The target was a DUF4440 domain-containing protein from Sphingomonadales.

Target sequence: MRARLALTLAPILTGLLLAGTAPAAARQPGRARFFPDPSSVFSADIAFNRLAAEKGLWAAYRATAAEDAVLLVPKAESAKSWLKGRKDDPARAMSWQAYRAFVSCDGRMAATTGTWRRRDGAQGEFVTLWRRDRKGDWKWAFDSRLPGEALPEPPEALEGRVARCKGAPAGAPPTTGPGRDGPPPSPPPSGKDAAIPDDGSLMLSYVVQKDGSREVRLSVWNGAGYDVAVDQRGMAAQ

Starting minibinder: MIKVKLPDGTEVVFPYSKKIVKRIAEEPESEFAKAFIKAMVKQILEFGEEPLTEEEARKLVEKKIKEAAK

Co-folded model of the target and the binder:
């Protein structure tokens, strides 16, 4: 086959000036800061697990706890007081992996759930509730590590879910629309149900029985009600 | 934090900040507050093997929300 394609080398390097596109792109990152993002909470859970491997579980809990954090051990205990003075035991080192993440409508609360294993052979499931601080950093606010005899199968892929925002404007136009025929669009109507920025789009609940057995549920707002997304039961632990 | 103790001794806990609890207590007719309370009632009935009616559970939930909001 004779290849006479040399004459088709007309460069597509059209002289279109790129100057107009770069400034607009640089202007938008700050607005995405509050968007719900399951990837960010998976990253926080991974960092938490890594810190536990490096410094020990109790040290990792202390370093990443929200001010009002609670541990379910088996009763609900203030993390600050419960963890004070507790020493990590290398024989009980723990590792875990989150398989699912749930983020509140306003992106300020999240949950991770998955499985944990301990060096002494104990294992089970966990739920960690996260809250963003004023800097946007995830701090854990609730943690439950329930023992189980068999671990559930991991899902085929990591699952991320964002709770619905009732009345929140989806696909609001970028704020970079200059030269419009009037003032910028008003914020969406603020009813009591519209764009509610709270962890109410995630509902956590639990029981602790007299024998120390526990059940923990996480429910996610679907726009009209709550779906139960996580329902874990555990034997008495510790 | 909202704690609901059932007659059988089971305690169901909803670990929410006072800010969220106050919002529910102050705006009980909002769609969120109605759905939140409905979900709490359903979960309380499911957590306990309790002979509570839905109305009894609702009254208990509403009482505990008001107490937690103070």
């Amino acid at each position: 086959m004779r290849a006479r394609l040399a004459l088709t080398l007309a460069p597509i390097l059209t002289g279109l000036l790129l100057a107009g596109t770069a400034p607009a792109a640089a202007r938008q990152p700050g607005r995405a800061r509050f968007f719900p993002d399951p990837s960010s909470v998976f990253s926080a859970d991974i960092a938490f697990n890594r810190l536990a491997a490096e410094k020990g579980l109790w040290a990792a809990y202390r370093a990443t706890a929200a001010e009002d954090a609670v541990l379910l051990v088996p009763k609900a205990e203030s993390a600050k007081s419960w963890l004070k003075g507790r020493k990590d035991d290398p024989a009980r080192a723990m590792s875990w992996q989150a398989y699912r993440a749930f983020v509140s409508c306003d992106g300020r609360m999240a949950a991770t759930t998955g499985t944990w294993r301990r060096r002494d052979g104990a294992q089970g499931e966990f739920v960690t509730l996260w809250r963003r601080d004023r800097k946007g950093d995830w701090k854990w606010a609730f943690d439950s590590r329930l023992p189980g005899e068999a671990l559930p199968e991991p899902p085929e892929a990591l699952e991320g879910r964002v709770a619905r925002c009732k009345g929140a404007p989806a696909g609001a136009p970028p704020t970079t629309g200059p030269g419009r025929d009037g003032p910028p669009p008003s914020p969406p109507p603020s009813g009591k149900d519209a764009a509610i920025p709270d962890d109410g789009s995630l509902m956590l609940s639990y029981v602790v029985q007299k024998d120390g057995s526990r059940e923990v549920r996480l429910s996610v707002w679907n726009g009209a009600g709550y779906d139960v997304a996580v329902d874990q039961r555990g034997m008495a632990a510790q | 934090m909202i704690k609901v103790k059932l007659p059988d001794g089971t305690e169901v806990v909803f670990p929410y900040s006072k800010k969220i609890v106050k919002r529910i207590a102050e705006e009980p007719e909002s769609e969120f507050a109605k759905a939140f309370i409905k979900a709490m009632v359903k979960q309380i009935l499911e957590f306990g093997e309790e002979p509570l009616t839905e109305e009894e559970a609702r009254k208990l939930v509403e009482k505990k929300i008001k107490e937690a909001a103070k």

All structures and binding outcomes below were predicted computationally, not measured.

## Trial 1: F32Y

With F32Y in place, the target was predicted to be engaged far worse than by the parent, here the starting design. In the binder's second helix, F32 had rested against target W221. Tyrosine kept that contact, reached target P169, and hydrogen-bonded to target Y226 and the G200 backbone. However, binder Y16 lost its hydrogen bond to the target L204 backbone, so the local gains may have cost fit elsewhere.

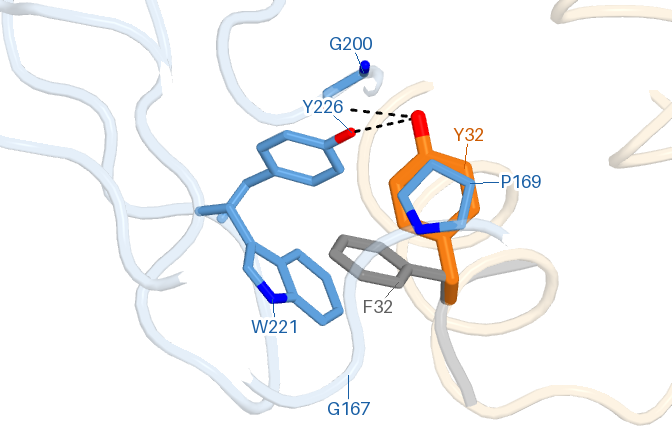
F32Y near target G200, W221 and Y226, with the parent overlaid on the new pose (old side chain gray, new one orange, target residues blue). Only one of the repeated predictions is pictured each time, with dashes for its possible hydrogen bonds; the text follows the consensus of the predictions, so the two can differ.

## Trial 2: E31N, F32E, F36H

Together, E31N, F32E and F36H were a large loss for predicted binding. The variant could not be placed reliably. Binder E31 had no steady partner, but F32 had covered target W221, and F36 target M203 and Y226. Polar replacements probably suited this hydrophobic patch poorly, although no single change could be blamed.

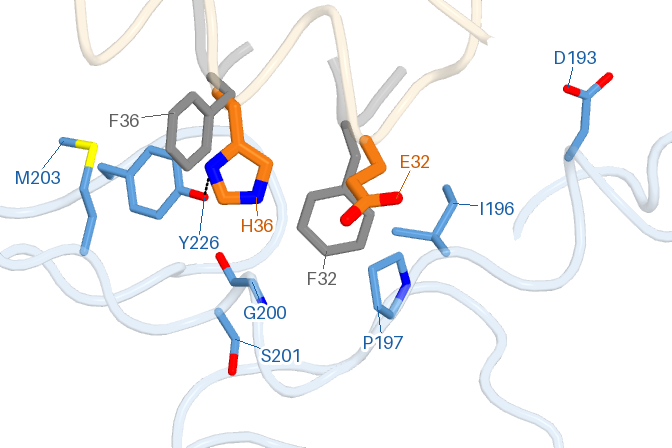
F32E and F36H near target I196, M203 and Y226.

## Trial 3: E31F

The E31F variant was predicted to bind far worse than the parent. Phenylalanine gave this second-helix position new contacts with target P169 and W221, which did not explain the loss. The glutamate may have mattered through its charge or its effect on the helix.

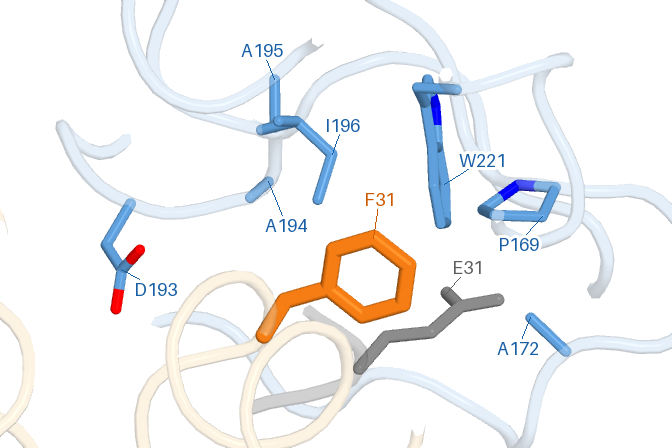
E31F beside target P169, I196 and W221.

## Trial 4: E11I, E46Q, F47V

For the variant with E11I, E46Q and F47V, computed binding strength stayed about the same, and the parent was retained. Binder position 11 only grazed the target before and after. In the second helix, Q46 replaced a salt bridge to target R217 with a hydrogen bond, while the smaller V47 kept target V207 but lost E215 and R217. New contacts elsewhere, including binder Y16 against target I196, may have compensated.

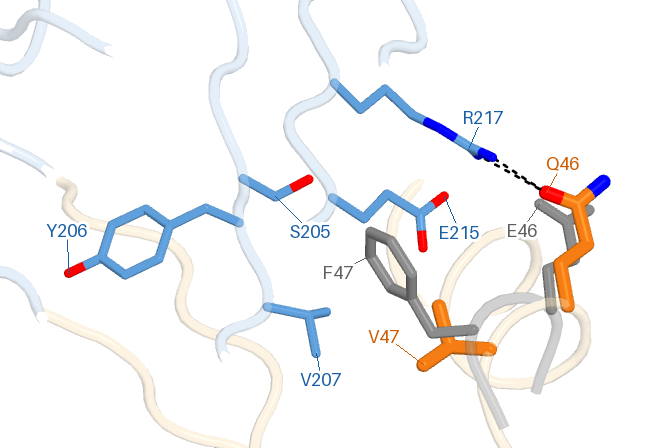
F47V and E46Q near target V207, E215 and R217.

## Trial 5: F14Y

With F14Y in place, modelled engagement of the target was worse than the parent's. This residue in the binder's second strand still lay against target M203 and S205, but the binder shifted and its Q43 lost a hydrogen bond to target S219. The added hydroxyl may have been hard to accommodate.

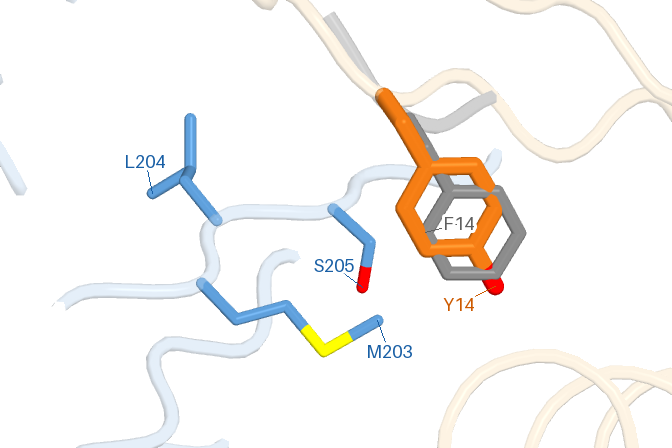
F14Y beside target M203, L204 and S205.

## Trial 6: F47I

F47I was a large loss for predicted binding. The ring had spanned target V207, E215 and R217, whereas isoleucine reached only V207. Binder Y16 also lost its bond to target L204, and binder F36 left target M203. Valine had shown the same short reach in the neutral trial 4, so reach alone could not explain the result.

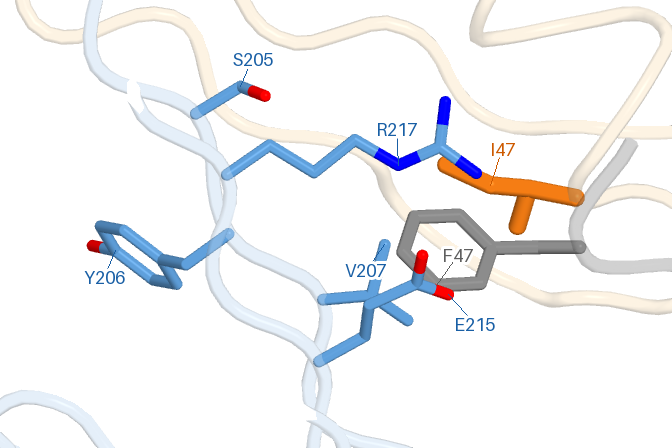
F47I near target V207, E215 and R217.

## Trial 7: T10M, R23S, Q43L

The variant carrying T10M, R23S and Q43L was expected to bind far worse. No dependable arrangement of the complex emerged. In the parent, T10 had touched target V207, R23 had lacked a steady partner, and Q43 had hydrogen-bonded to target S205 and S219. Leucine's side chain cannot make such bonds, a plausible cause that was not tested alone.

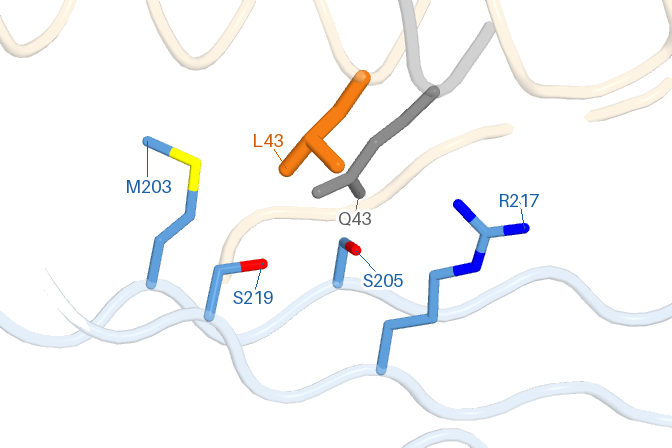
Q43L near target S205, R217 and S219.

## Trial 8: E31Y

For the E31Y variant, predicted binding strength shrank sharply. Tyrosine reached target W221, where glutamate had made no lasting contact, but binder F36 lost its packing against target Y226. As in trial 3, an extra ring against W221 brought no benefit, perhaps because it disturbed the seating of the helix.

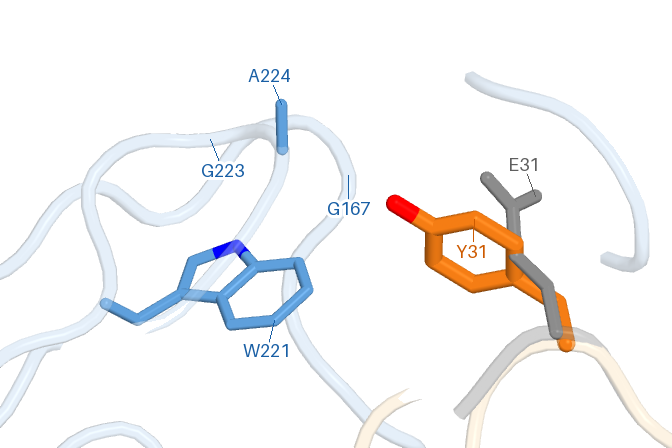
E31Y near target W221, with the parent overlaid on the new pose.

## Trial 9: S30N, E31W, F36Y

With S30N, E31W and F36Y in place, predicted engagement was far worse than the parent's. The binder's placement became uncertain, so new contacts could not be read. Its loop residue S30 and neighboring E31 had held no steady contacts, while F36 had lain against target M203 and Y226. The result was consistent with the other aromatics at position 31, without isolating that change.

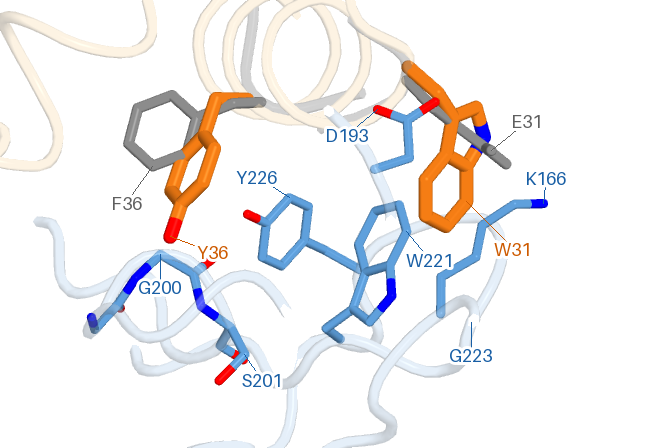
E31W and F36Y near target W221 and Y226, with the variant overlaid on the parent's pose.

## Trial 10: E31A, F32Y, F36L

The combination of E31A, F32Y and F36L was a large loss for computed binding. Binder A31 found no steady partner, Y32 left target W221 for P169 and A170, and L36 kept target Y226 but exchanged M203 for P169. The binder moved, and its Y16 lost hydrogen bonds to the backbone of target L202, M203 and L204. Repacking the helix may thus have loosened another part of the interface.

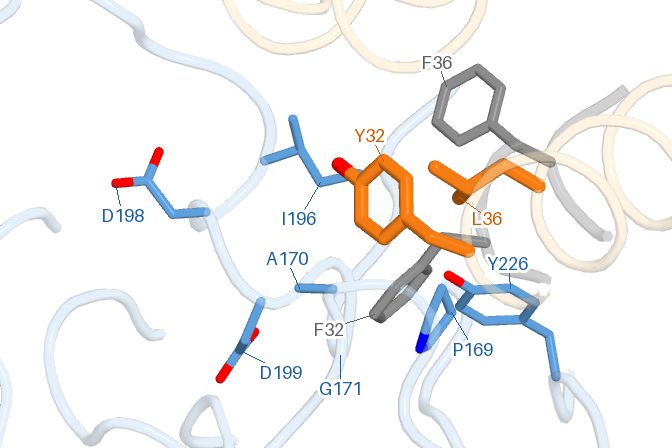
F32Y and F36L near target P169, A170 and Y226.

## Trial 11: P15R, I20H, F32W

The variant with P15R, I20H and F32W was predicted to bind far worse. It settled into no reliable position. Binder P15 had contacted target L204 and Y206, I20 target D198, and F32 target W221. A charge at the hydrophobic site of position 15, or extra bulk at 32, could have interfered, but the effects were inseparable.

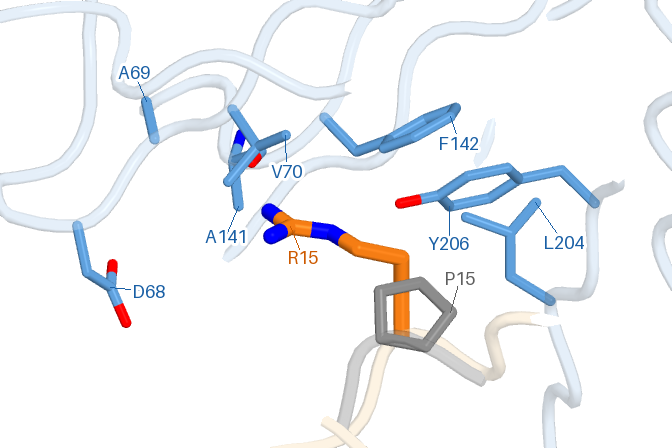
P15R near target F142, L204 and Y206, with the variant overlaid on the parent's pose.

## Trial 12: P15I, A35E, A39E

For the variant with P15I, A35E and A39E, predicted binding strength grew, and it became the parent. In the second strand, P15 had rested on target L204 and Y206. Isoleucine instead packed against target L129, F142 and L204 and formed a backbone hydrogen bond with L204. Unlike proline, isoleucine has a backbone NH and favors strands, which plausibly improved strand pairing.

In the second helix, position 35 moved from target W221 to I196, and position 39 kept target Y226 but left M203. As the binder shifted, its I20 gained target D199, its T10 loosened from target V207, and its Y16 lost bonds to target L202 and M203. The credit belonged to the three changes jointly.

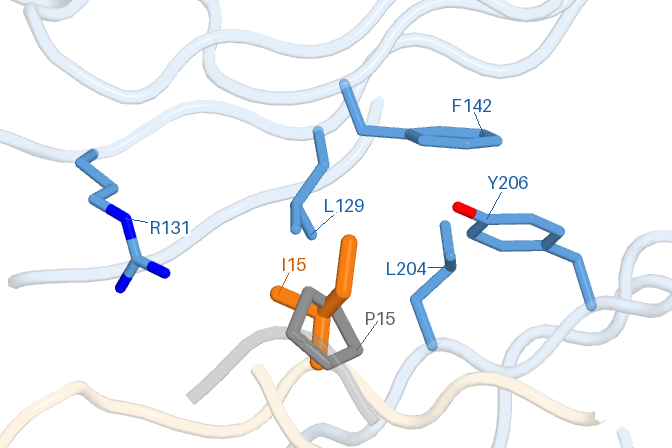
P15I near target L129, F142 and L204, with the previous parent overlaid on the new pose.

## Trial 13: K18L

With K18L in place, the target was predicted to be engaged worse than by the new parent. The binder's loop residue K18 had formed a salt bridge with target D68 and lain against R131. Leucine held neither contact, suggesting that this polar site favored a long, positively charged side chain.

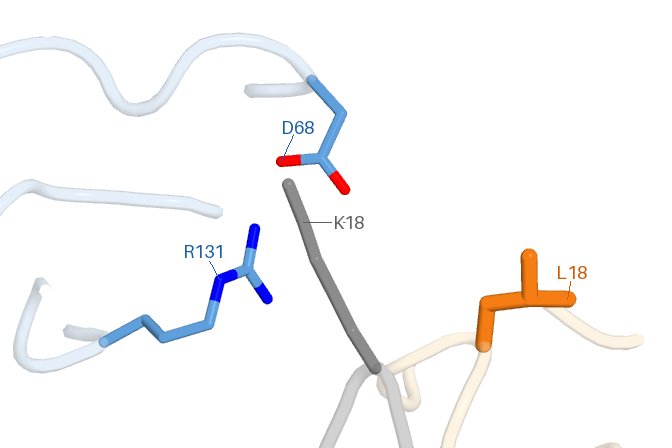
K18L beside target D68 and R131.

## Trial 14: T10Y, V13W, K18W

Together, T10Y, V13W and K18W were a large loss for modelled binding. Binder Y10 packed against target V207 and K210, where threonine had only brushed the surface. W13 preserved valine's packing and backbone bond with target Y206. W18 lost target D68 and R131, and the binder shifted. Losing the lysine probably contributed, as in trial 13, though the added bulk may also have mattered.

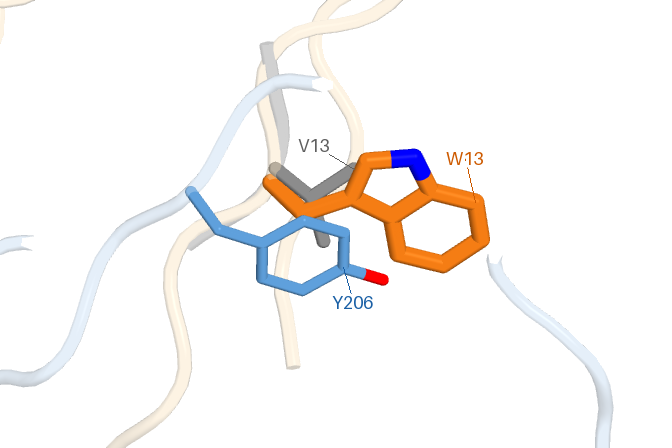
V13W beside target Y206.

## Trial 15: E35V

The E35V variant was expected to bind worse than the parent. Glutamate had contacted target I196, whereas valine touched W221, as the original alanine had. Valine's lack of charge or low helix propensity might have been responsible, but the contacts did not settle the cause.

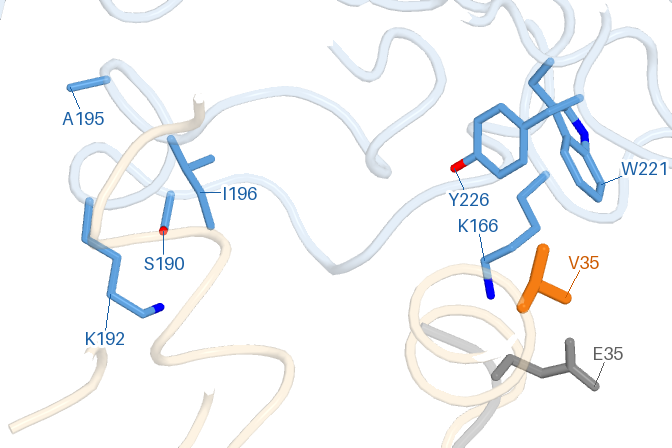
E35V near target K192, I196 and W221.

## Trial 16: F47L

For the F47L variant, computed binding strength grew, and the change was carried forward. Leucine kept the ring's contacts with target V207, E215 and R217, added S205 and Y206, and hydrogen-bonded through its backbone to target Q209. Binder E39 gained a hydrogen bond to target S219, while binder Q43 lost its bonds to S205 and S219. Leucine branches farther from the backbone than isoleucine or valine, which may have suited both helix and site, although those residues were tried in an earlier parent.

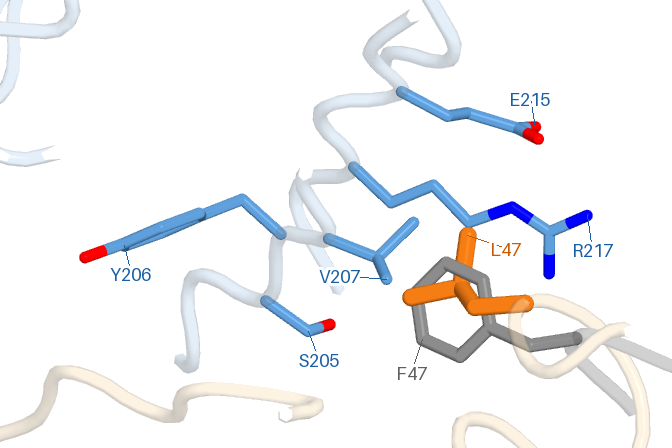
F47L near target S205, Y206, V207, E215 and R217.

## Trial 17: E11K, K19I, F36Y

With E11K, K19I and F36Y in place, predicted engagement was worse than the parent's. Binder positions 11 and 19 remained at the fringe of the interface. Y36 kept target M203 but traded Y226 for G200. Binder R23 lost a salt bridge to target D199, and binder L47 its bond to target Q209. The hydroxyl at 36 was a plausible cause, but was not isolated.

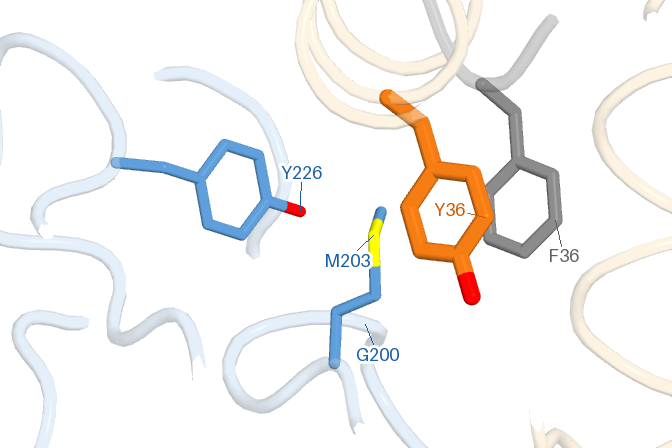
F36Y near target G200, M203 and Y226.

## The resulting design

The best design came from trial 16. It carried P15I, A35E, A39E and F47L and was predicted to bind far better than the starting design.

Final sequence: MIKVKLPDGTEVVFIYSKKIVKRIAEEPESEFAKEFIKEMVKQILELGEEPLTEEEARKLVEKKIKEAAK

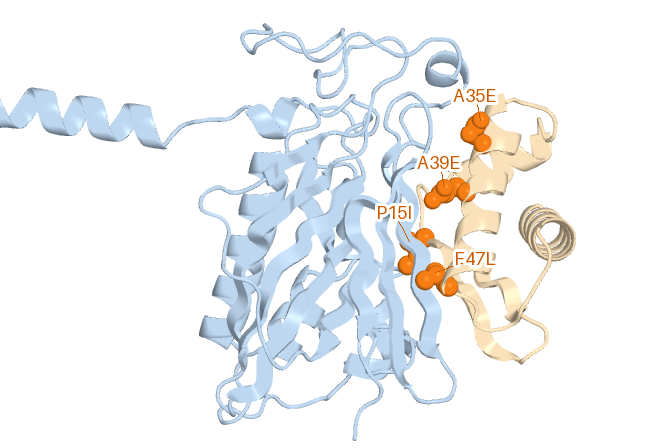
The final complex, with the target pale blue, the binder pale orange and side chains that differ from the start as orange spheres.

The predictions favored a binder strand paired with the target's, through backbone bonds from V13 to target Y206 and from I15 to target L204. Hydrophobic side chains accompanied this pairing: F14 against target M203, and I15 against target L129 and F142. Along the second helix, they favored phenylalanine at 32, against target I196 and P197, phenylalanine at 36, against target M203 and Y226, and leucine at 47, beside target V207.

Around this core, the predictions favored complementary polar residues. Binder E35 paired with target K192, E46 with target R217, and R23 with target D199, while E39 hydrogen-bonded to target S219 and Q43 to target R217. Glutamine at 46 was tolerated in one combination. Lysine was preferred at binder position 18, near target D68 and R131, and glutamate at 31, despite its lack of a steady partner.

The predictions argued against tyrosine at binder positions 14 and 32, aromatics at 31, hydrophobic replacements for K18, valine at 35 and isoleucine at 47. Replacing F36 was also disfavored, though it was only tried alongside other changes. Extra contacts from a larger side chain were no assurance of better predicted binding.